# Interface mutations in a minibinder against a HEPN domain-containing protein

The binder covers a largely helical surface of the target, a MAE-28990/MAE-18760-like HEPN domain-containing protein, of which the sequence here may be a single domain. This surface combines a strip of hydrophobic side chains with charged residues and adjoining loops. The binder, an 89-residue minibinder, lays two helices across it. All structures and outcomes are computational predictions, untested by experiment.

Target sequence: MNAANLLTFFEERFEEVDAYVNLLEELERAAQDGAPRLNGTEYKISAAQQKILYSSLYLQLYNLVEATVSRCVEAITQAAAHAGQWKPYQLSDELHREWVRSIARTHTDMSPENRLKHAMRLSEHIVQQLPVDNFSVEAGGGGNWDDEAIFAMGKRLGCVISITDQTRRAVKANMRDDLGPLKLVKDRRNGLAHGSISFVDCADGVAVDELRRMASSVESYLREVIECFIRHIESHNFLRPNFRPNGGAP

Starting binder sequence: MKKLTRAQRREIARLERQIDELDDEIVVAYRNLHEDVSRVRRVSARLGISPEGEKAAIEEVRQGFLAIFLPLDDRIHQLEKRIAEVKAQ

Modelled complex:
């Protein structure tokens, strides 16, 4: 996995978000002179419809956060499984733990018989000294990703999440409801998904400038998170120190 | 769907921490299995132990692992049952 693949994925997905925010900015501009209209019809875009469109950005940003983190975590497991280069005992303590959890399913709701079956299979893998194969890190259910959860996932994987002071301040600054942008996106997405807040109510009092600032803060944060994962992979920090190639740095 | 109380969430979190600690013990058991298998293979090569002797020694190591794994897994199962009981209160 290389920087171009992760960053290209992110840039393509953020371009969709950016295009959507551009639409919202034009609608707000048009709304200054009465209800915006669809060209070639008598249809007016109502205030309720505009609020529904505003609220949909929370969903799109949350999807971007979740997809980005999922892809970053997957990049670490793919690096560990690349070309059969590494055996389980060579993995960092953090990633070895995740490999065991993934294969043995020790943390899942599984019958004792099935857990024993997986343990027998994993013990045989170790006995035969087979290389790391593809595995997944169990991230739990959806709806949990914010800046604290991402930091915790970094700790769980031994991946240092180190962001600039500017980005840290933007992420921690109150955007709305005493929440920073990542927490606000998660909170609003969960409210919308579970029905505890309507789309119209979710956007009450929200200006598009706030939505643009929120999207920009999420973008900067995720870009810096991606760089942390890339550094982790390129330095081979997913391995125990004594197995890391000396060329881990460019 | 019944919403969990603050007390129920706190107790579930406590039980989940205990499960995580047991999971960590199981992870250590797998690492020890790897180290033990490696040691048997090195010693067998150095001493010229037959392939059959080596395989038997490795199986003894694997059985030792299972003796550690099974009690830990049983304790995890009991904690999972307790979590389900708390959710049903």
């Amino acid at each position: 996995m290389n920087a171009a693949n992760l960053l290209t994925f992110f840039e393509e997905r953020f371009e969709e978000v950016d295009a959507y925010v551009n639409l919202l900015e034009e609608l707000e501009r048009a709304a200054q002179d009465g209800a915006p209209r669809l060209n070639g019809t008598e249809y007016k875009i109502s205030a309720a419809q505009q609020k529904i469109l505003y609220s949909s950005l929370y969903l799109q940003l949350y999807n971007l956060v979740e997809a980005t983190v999922s892809r970053c975590v997957e990049a670490i497991t793919q690096a560990a499984a690349h070309a059969g280069q590494w055996k389980p005992y060579q993995l960092s303590d953090e990633l070895h733990r995740e490999w065991v959890r993934s294969i043995a399913r020790t943390h899942t709701d599984m019958s004792p018989e099935n857990r024993l079956k997986h343990a027998m299979r994993l013990s045989e893998h170790i006995v035969q000294q087979l290389p790391v194969d593809n595995f997944s890190v169990e991230a739990g259910g959806g709806g949990n990703w914010d800046d604290e959860a991402i930091f915790a996932m970094g700790k769980r994987l031994g991946c240092v999440i180190s962001i600039t002071d500017q980005t840290r301040r933007a992420v921690k600054a109150n955007m709305r409801d005493d929440l920073g942008p990542l927490k606000l996106v998660k909170d609003r997405r969960n409210g919308l998904a579970h029905g505890s807040i309507s789309f119209v109510d979710c956007a009450d009092g929200v200006a598009v400038d706030e939505l643009r600032r929120m999207a920009s803060s999420v973008e900067s944060y995720l870009r810096e998170v991606i760089e942390c994962f890339i550094r982790h992979i390129e330095s081979h920090n997913f391995l125990r120190p004594n197995f890391r190639p000396n060329g881990g740095a460019p | 769907m019944k919403k969990l109380t603050r007390a129920q969430r706190r107790e579930i979190a406590r039980l989940e921490r205990q499960i995580d600690e047991l999971d960590d013990e199981i992870v250590v058991a797998y690492r020890n299995l790897h180290e033990d298998v490696s040691r048997v293979r090195r010693v067998s090569a150095r001493l010229g132990i037959s392939p059959e002797g080596e395989k038997a020694a490795i199986e003894e190591v694997r059985q030792g692992f299972l003796a550690i794994f099974l009690p830990l897994d049983d304790r995890i199962h009991q904690l999972e049952k307790r979590i389900a009981e708390v959710k049903a209160q």

In the starting model, binder helix 1 presents D20, D23 and D24 to target R97 and R101, then continues past target H96 and I126 to V127. Helix 2 runs back along target S123, M120, A119 and L116 to R115. Mutations always refer to the binder. Each mutant is made from and compared with the current lead, the best design so far, which is initially the starting sequence.

## F69I

F69I is predicted to impair binding. In helix 2, F69 packs against target A119, which isoleucine only grazes. Alanine offers little surface, and the shorter, branched replacement probably lacks the reach to cover it. Binder H34 also loses its packing on target I126, while E80 gains a salt bridge to target R105. F69 stays.

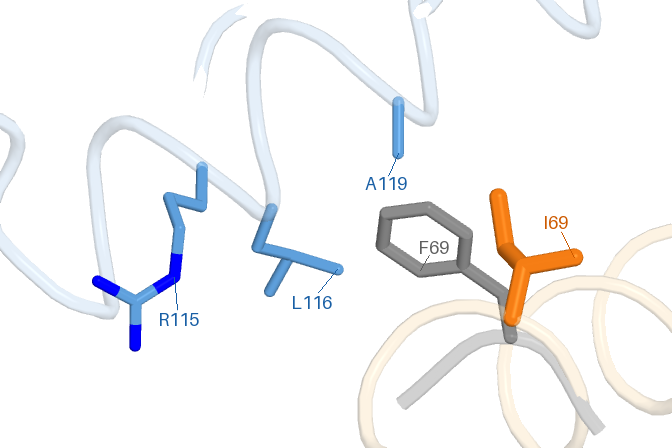
F69I near target R115, L116 and A119, with the old side chain in gray, the new one in orange and target residues in blue. Each close-up shows one of several predicted models, with close polar atoms joined by dashes; some don't hold up in repeat predictions, and the text doesn't count them.

## L66M/L70Y

The helix 2 mutant L66M/L70Y is inferior by the score. M66 keeps the leucine's contact with target M120 and extends to A119. Y70, however, gives up packing on target L116 and merely brushes R115. New salt bridges from binder D23 and E80 to target R105 do not make up the difference. The lost hydrophobic contact is a plausible cause, although neither mutation is tested alone.

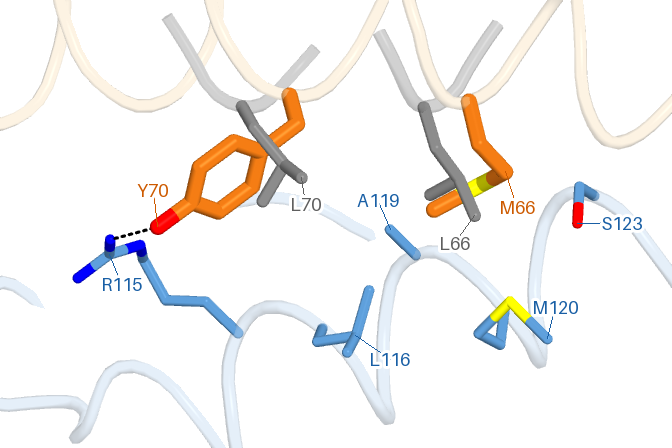
L66M/L70Y beside target R115, L116, A119, M120 and S123.

## D23E

D23E leaves predicted binding essentially unchanged. The helix 1 aspartate forms a salt bridge with target R101 and both hydrogen-bonds to and packs against T106. Glutamate, one carbon longer, retains only a marginal contact with R101. The original interactions therefore appear dispensable, perhaps because they compete with water. With no gain, the current lead keeps D23.

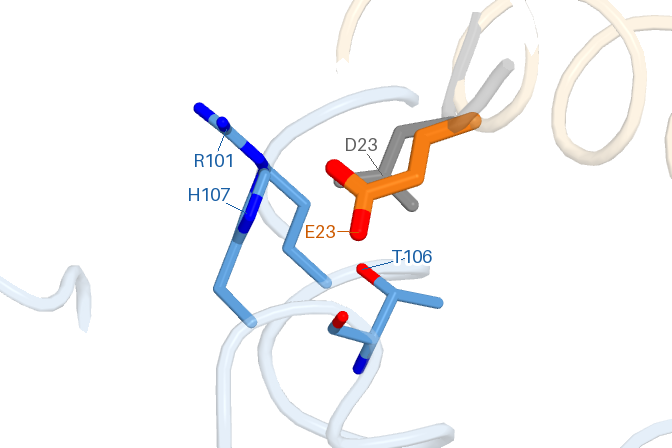
D23E with target R101, T106 and H107.

## R31L

The R31L mutant is expected to be a weaker binder. R31, in helix 1, packs against target H96 and forms a salt bridge with target D93. Leucine preserves the packing but has no charge to offer the aspartate. Since no other contact changes, the result suggests that this salt bridge contributes to the interface.

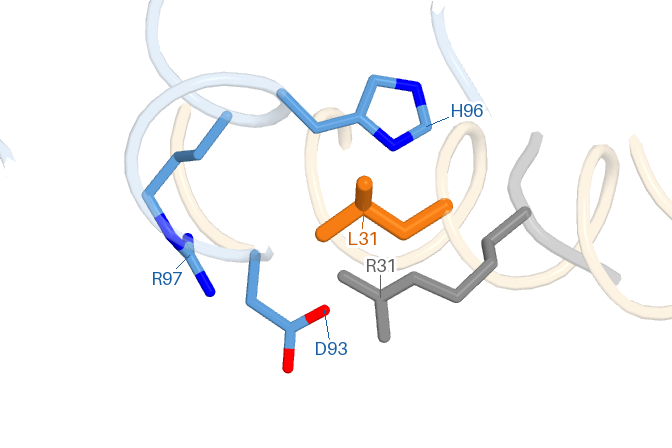
R31L facing target D93, H96 and R97.

## R31I/F69L

Combining R31I with F69L is predicted to impair binding. I31 still rests on target H96 without the salt bridge to D93, and L69 scarcely reaches target A119. Nearby, binder D24 takes over from D23 in pairing with target R101, H34 gains packing and a hydrogen bond at target H96, and R62 stops packing on target S123. Both mutations resemble earlier unfavorable ones, but their shares of the loss cannot be separated.

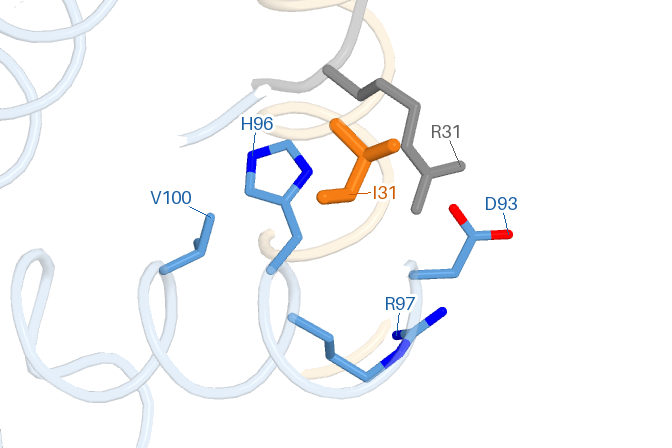
R31I with target D93, H96, R97 and V100.

## R41F

R41F is level with the current lead by the score. R41, late in helix 1, donates a hydrogen bond to the backbone of target V127. Phenylalanine cannot do so and instead packs on target Q129, in the adjoining loop, while binder R62 loses its packing on target S123. This edge of the site seems to accept either kind of contact. The mutation is not carried forward.

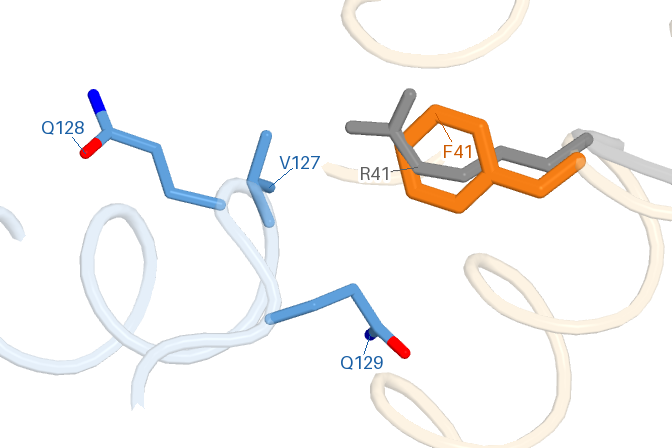
R41F next to target V127, Q128 and Q129.

## E80Q

For E80Q, predicted binding is about the same. Neutralizing this helix 2 residue removes its salt bridge to target R115, and the glutamine instead packs on target T106 and hydrogen-bonds to its backbone. Binder H77 gains hydrogen bonds to target R115 and the H107 backbone, along with packing on T108. The new contacts may offset the lost charge pair. E80 remains in the current lead.

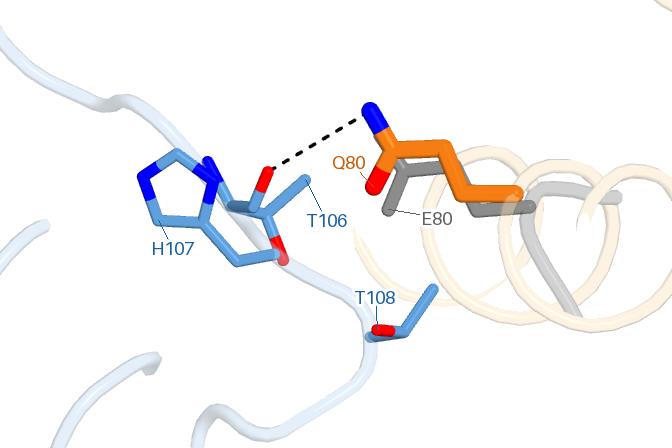
E80Q near target T106, H107 and T108, with the old binder laid onto the new pose.

## F69E/D73H

F69E/D73H is neither superior nor inferior by the score, but the binder adopts a different pose. The helix 2 contacts of F69 with target A119 and of D73 with target R115 disappear. E69 forms a salt bridge with target K51 while lying near the like-charged D204, and H73 hydrogen-bonds to K51. Because the partners differ, the tie does not show that the original site tolerates these residues. Neither is kept.

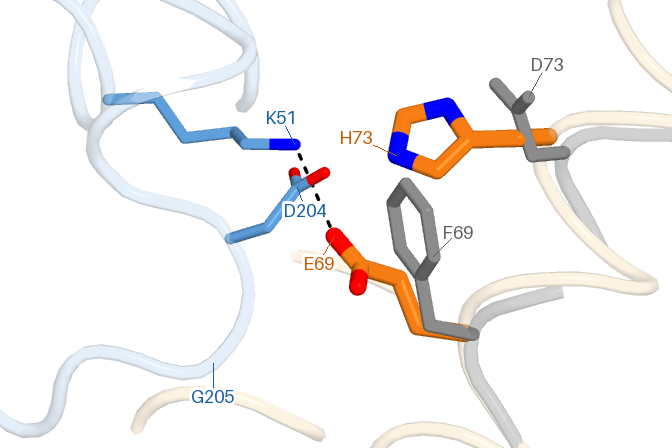
F69E/D73H with target K51, D204 and G205, the old binder being laid onto the new pose.

## R41W/R62Y

R41W/R62Y is expected to be a much weaker binder. In the current lead, R41 hydrogen-bonds to the target V127 backbone, while R62 in helix 2 packs on and hydrogen-bonds to target S123 and forms a salt bridge with E124. The mutant cannot be placed reliably, so its contacts are unknown. The tolerance of R41F points tentatively to tyrosine at 62, but the larger tryptophan or the combination could also be responsible.

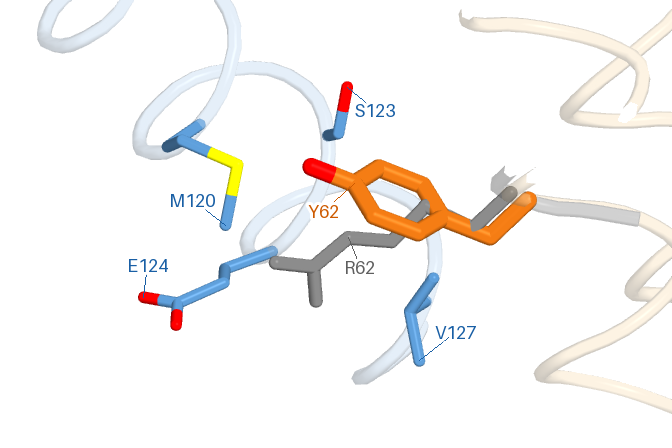
R62Y with target M120, S123, E124 and V127.

## R31Y/R41M

The helix 1 pair R31Y/R41M is inferior by the score. Y31 packs on target H96 and replaces the salt bridge to D93 with a hydrogen bond. M41 trades the backbone hydrogen bond at target V127 for packing on Q129, as phenylalanine did without penalty. Position 31 is thus the likelier source of the loss, suggesting that a neutral donor is no substitute for a positive charge there.

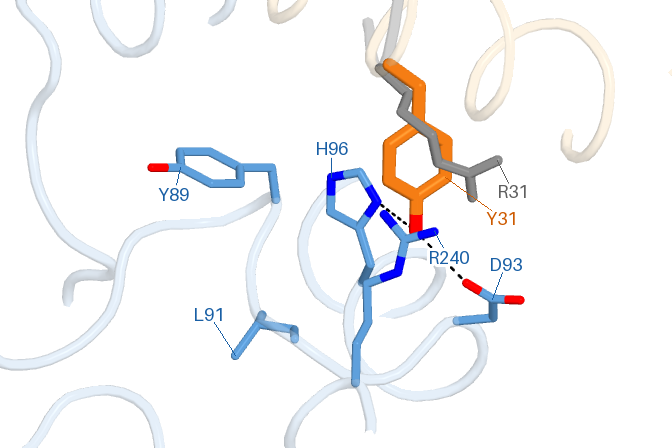
R31Y among target Y89, L91, D93, H96 and R240.

## Y30R

Y30R is predicted to impair binding severely. Y30 projects from helix 1 onto a hydrophobic patch formed by target V100, L122 and I126. With arginine, the model finds no dependable binding arrangement. Burying a long, charged side chain against these residues is probably costly, although the result does not establish that an aromatic ring is needed.

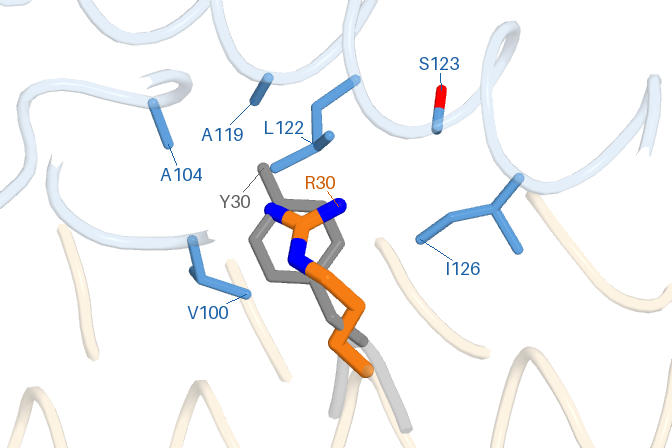
Y30R laid onto the earlier design's pose, with target V100, A104, A119, L122, S123 and I126.

## D73F

D73F is predicted to improve binding. The helix 2 aspartate packs on target R115 and forms a salt bridge with it, whereas phenylalanine packs on both R115 and R105. An aromatic ring can lie against an arginine's aliphatic stem or charged face, which may be worth more here than the original ion pair. Binder S38 also gains a hydrogen bond to target Q129, and F65 picks up packing on target I126 as H34 loses it. This mutant becomes the current lead.

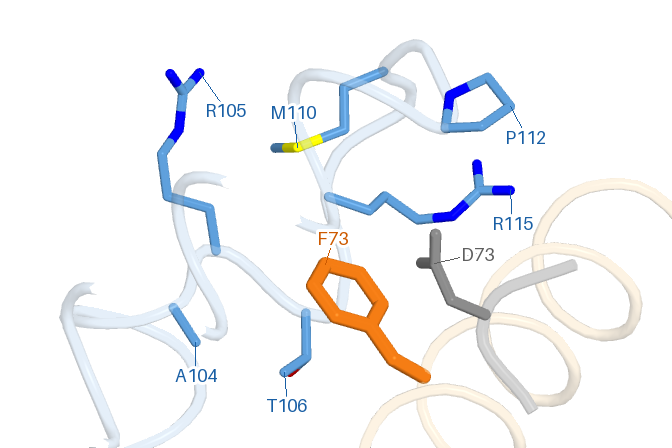
D73F with target A104, R105, T106, M110, P112 and R115.

## D74K

On the D73F background, D74K is expected to be a weaker binder. In the current lead, it is the neighboring D74 that forms a salt bridge with target R115. Lysine reverses the charge and makes only a glancing contact, and binder V37 loses its packing on target V127. An acidic partner for R115 appears useful at this position, and D74 is retained.

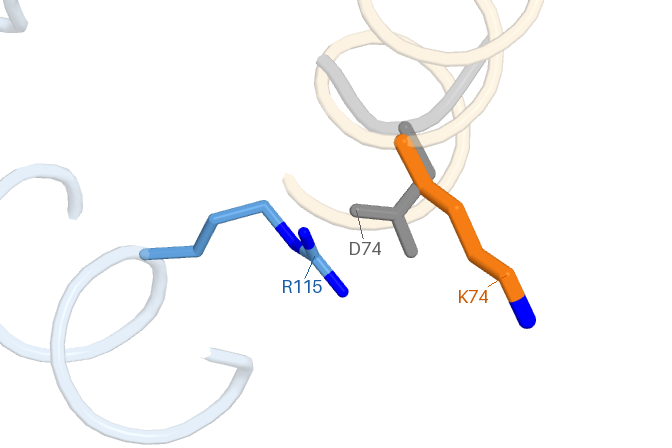
D74K beside target R115.

## E59D/H77M

E59D/H77M, in helix 2, is far inferior by the score. Position 59 has no persistent target contact with either residue. H77 packs on target R115, whereas M77 only skims target R105 and T108. Packing is also lost between binder V37 and target V127, and between binder L70 and target L116. H77M is the more direct suspect, but aspartate favors helices less than glutamate does, so E59D may contribute.

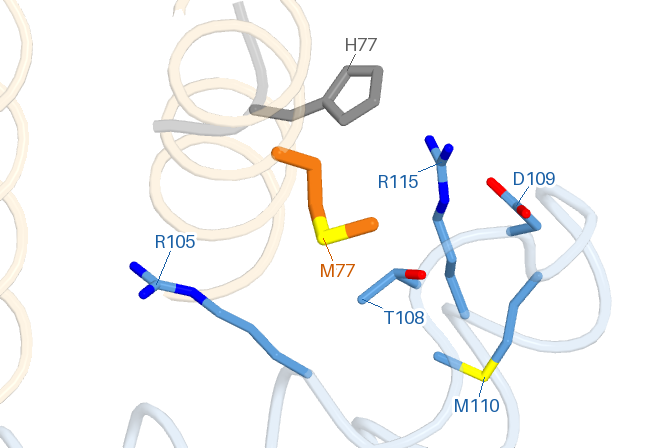
H77M near target R105, T108, D109, M110 and R115.

## Y30T/R62Q

Y30T/R62Q is predicted to improve binding substantially. In the current lead, Y30 packs on target P88, H96, W99, L122 and I126. The much smaller T30 keeps the I126 contact and hydrogen-bonds to H96. Q62 preserves the arginine's packing on target S123 and V127 and adds hydrogen bonds to S123 and E124.

Elsewhere, binder R31 gains packing on target H96, L33 gains packing on target V127, and R41 hydrogen-bonds to target Q129, while F65 leaves target I126. Smaller, uncharged side chains may let the helices seat more closely, which would also fit the results for Y30R and R41W/R62Y. Neither mutation can be credited alone. Both join D73F in the current lead.

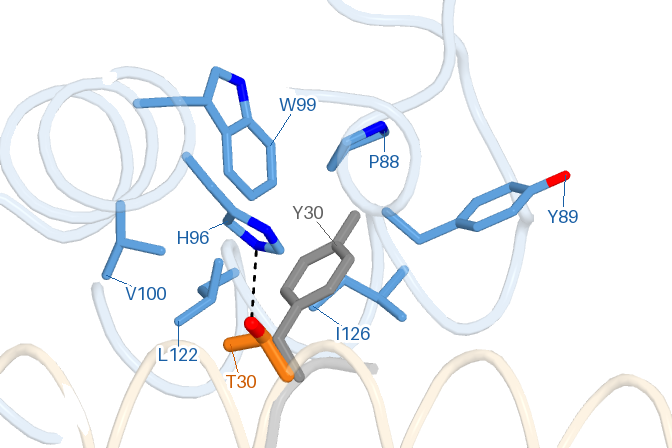
Y30T with target P88, Y89, H96, W99, V100, L122 and I126.

## V37I

V37I has no appreciable effect on predicted binding. Valine and isoleucine both pack on target V127 from helix 1, but with the larger residue, binder L33 and I58 lose their own contacts with it. The extra methyl group seems to redistribute packing without adding to it. V37 stays.

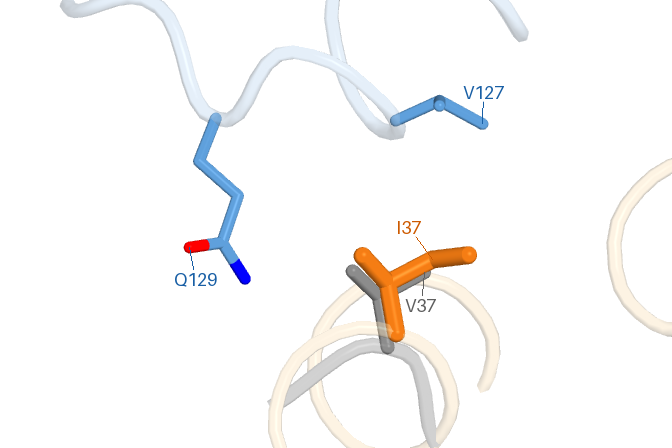
V37I against target V127 and Q129.

## F65R

The F65R mutant is inferior by the score. F65 packs on target S123 from helix 2, while arginine makes no lasting target contact. Binder L66 and F69 take up packing on S123, and F73 reaches target A104. However, F69 loses target T106 and A119, and binder H34 loses target Q129. The ring at 65 probably helps hold the surrounding packing in place, and it is retained.

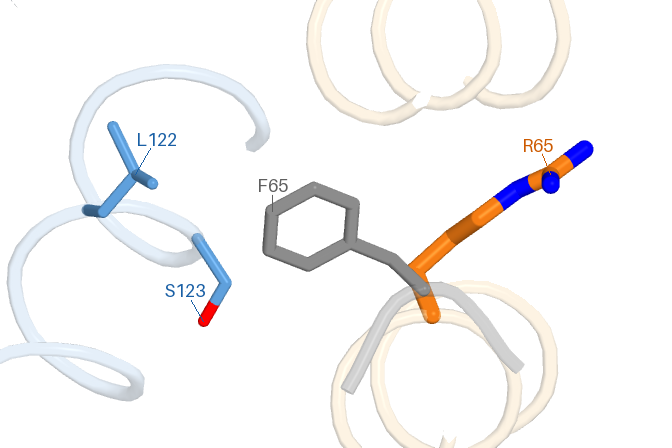
F65R near target L122 and S123.

## D20E

With D20E, predicted binding is little changed. In the current lead, this helix 1 aspartate lies at the fringe of the interface, in only slight contact with target R97 and R101. Glutamate has no consistent contact at all, so little appears to be at stake. The mutation is not adopted.

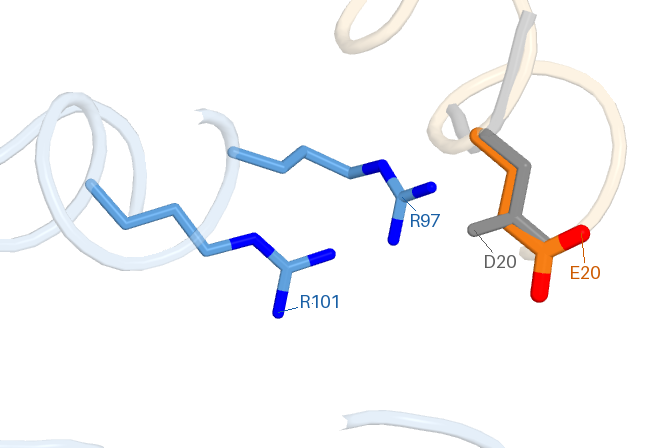
D20E with target R97 and R101.

## What the predictions favor at this surface

The best design overall is Y30T/R62Q/D73F. It has a confidently modelled interface and is expected to be a much stronger binder than the starting design.

Final binder sequence: MKKLTRAQRREIARLERQIDELDDEIVVATRNLHEDVSRVRRVSARLGISPEGEKAAIEEVQQGFLAIFLPLFDRIHQLEKRIAEVKAQ

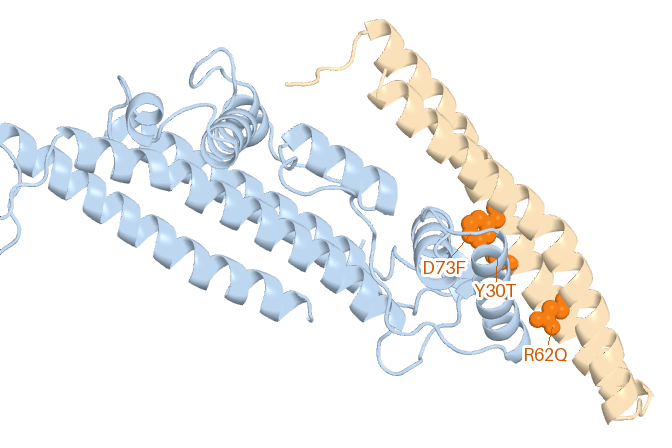
The whole final complex, with the target in pale blue, the binder in pale orange and side chains that differ from the start as orange spheres.

The predictions favor a hydrophobic center on helix 2, with phenylalanines at 65 and 69 and leucines at 66 and 70 covering target L116, A119, M120, L122 and S123. Binder L33, V37 and I58 extend this packing to target V127. Around target R115, they favor an aromatic ring at 73 and an acid at 74, and tentatively histidine at 77.

Position 31 is best served by arginine, which pairs with target D93 while packing on H96. Threonine at 30 and glutamine at 62, supported only as a pair, supply uncharged hydrogen bonds to target H96, S123 and E124. Positions 20, 23, 37, 41 and 80 tolerate the single mutations tried, without benefit.

The changes to avoid are arginine at 30 or 65, a neutral residue at 31, a smaller aliphatic residue at 69 and a positive charge at 74. The pairs R41W/R62Y, L66M/L70Y and E59D/H77M are also predicted to impair binding, though the responsible mutation in each remains unresolved.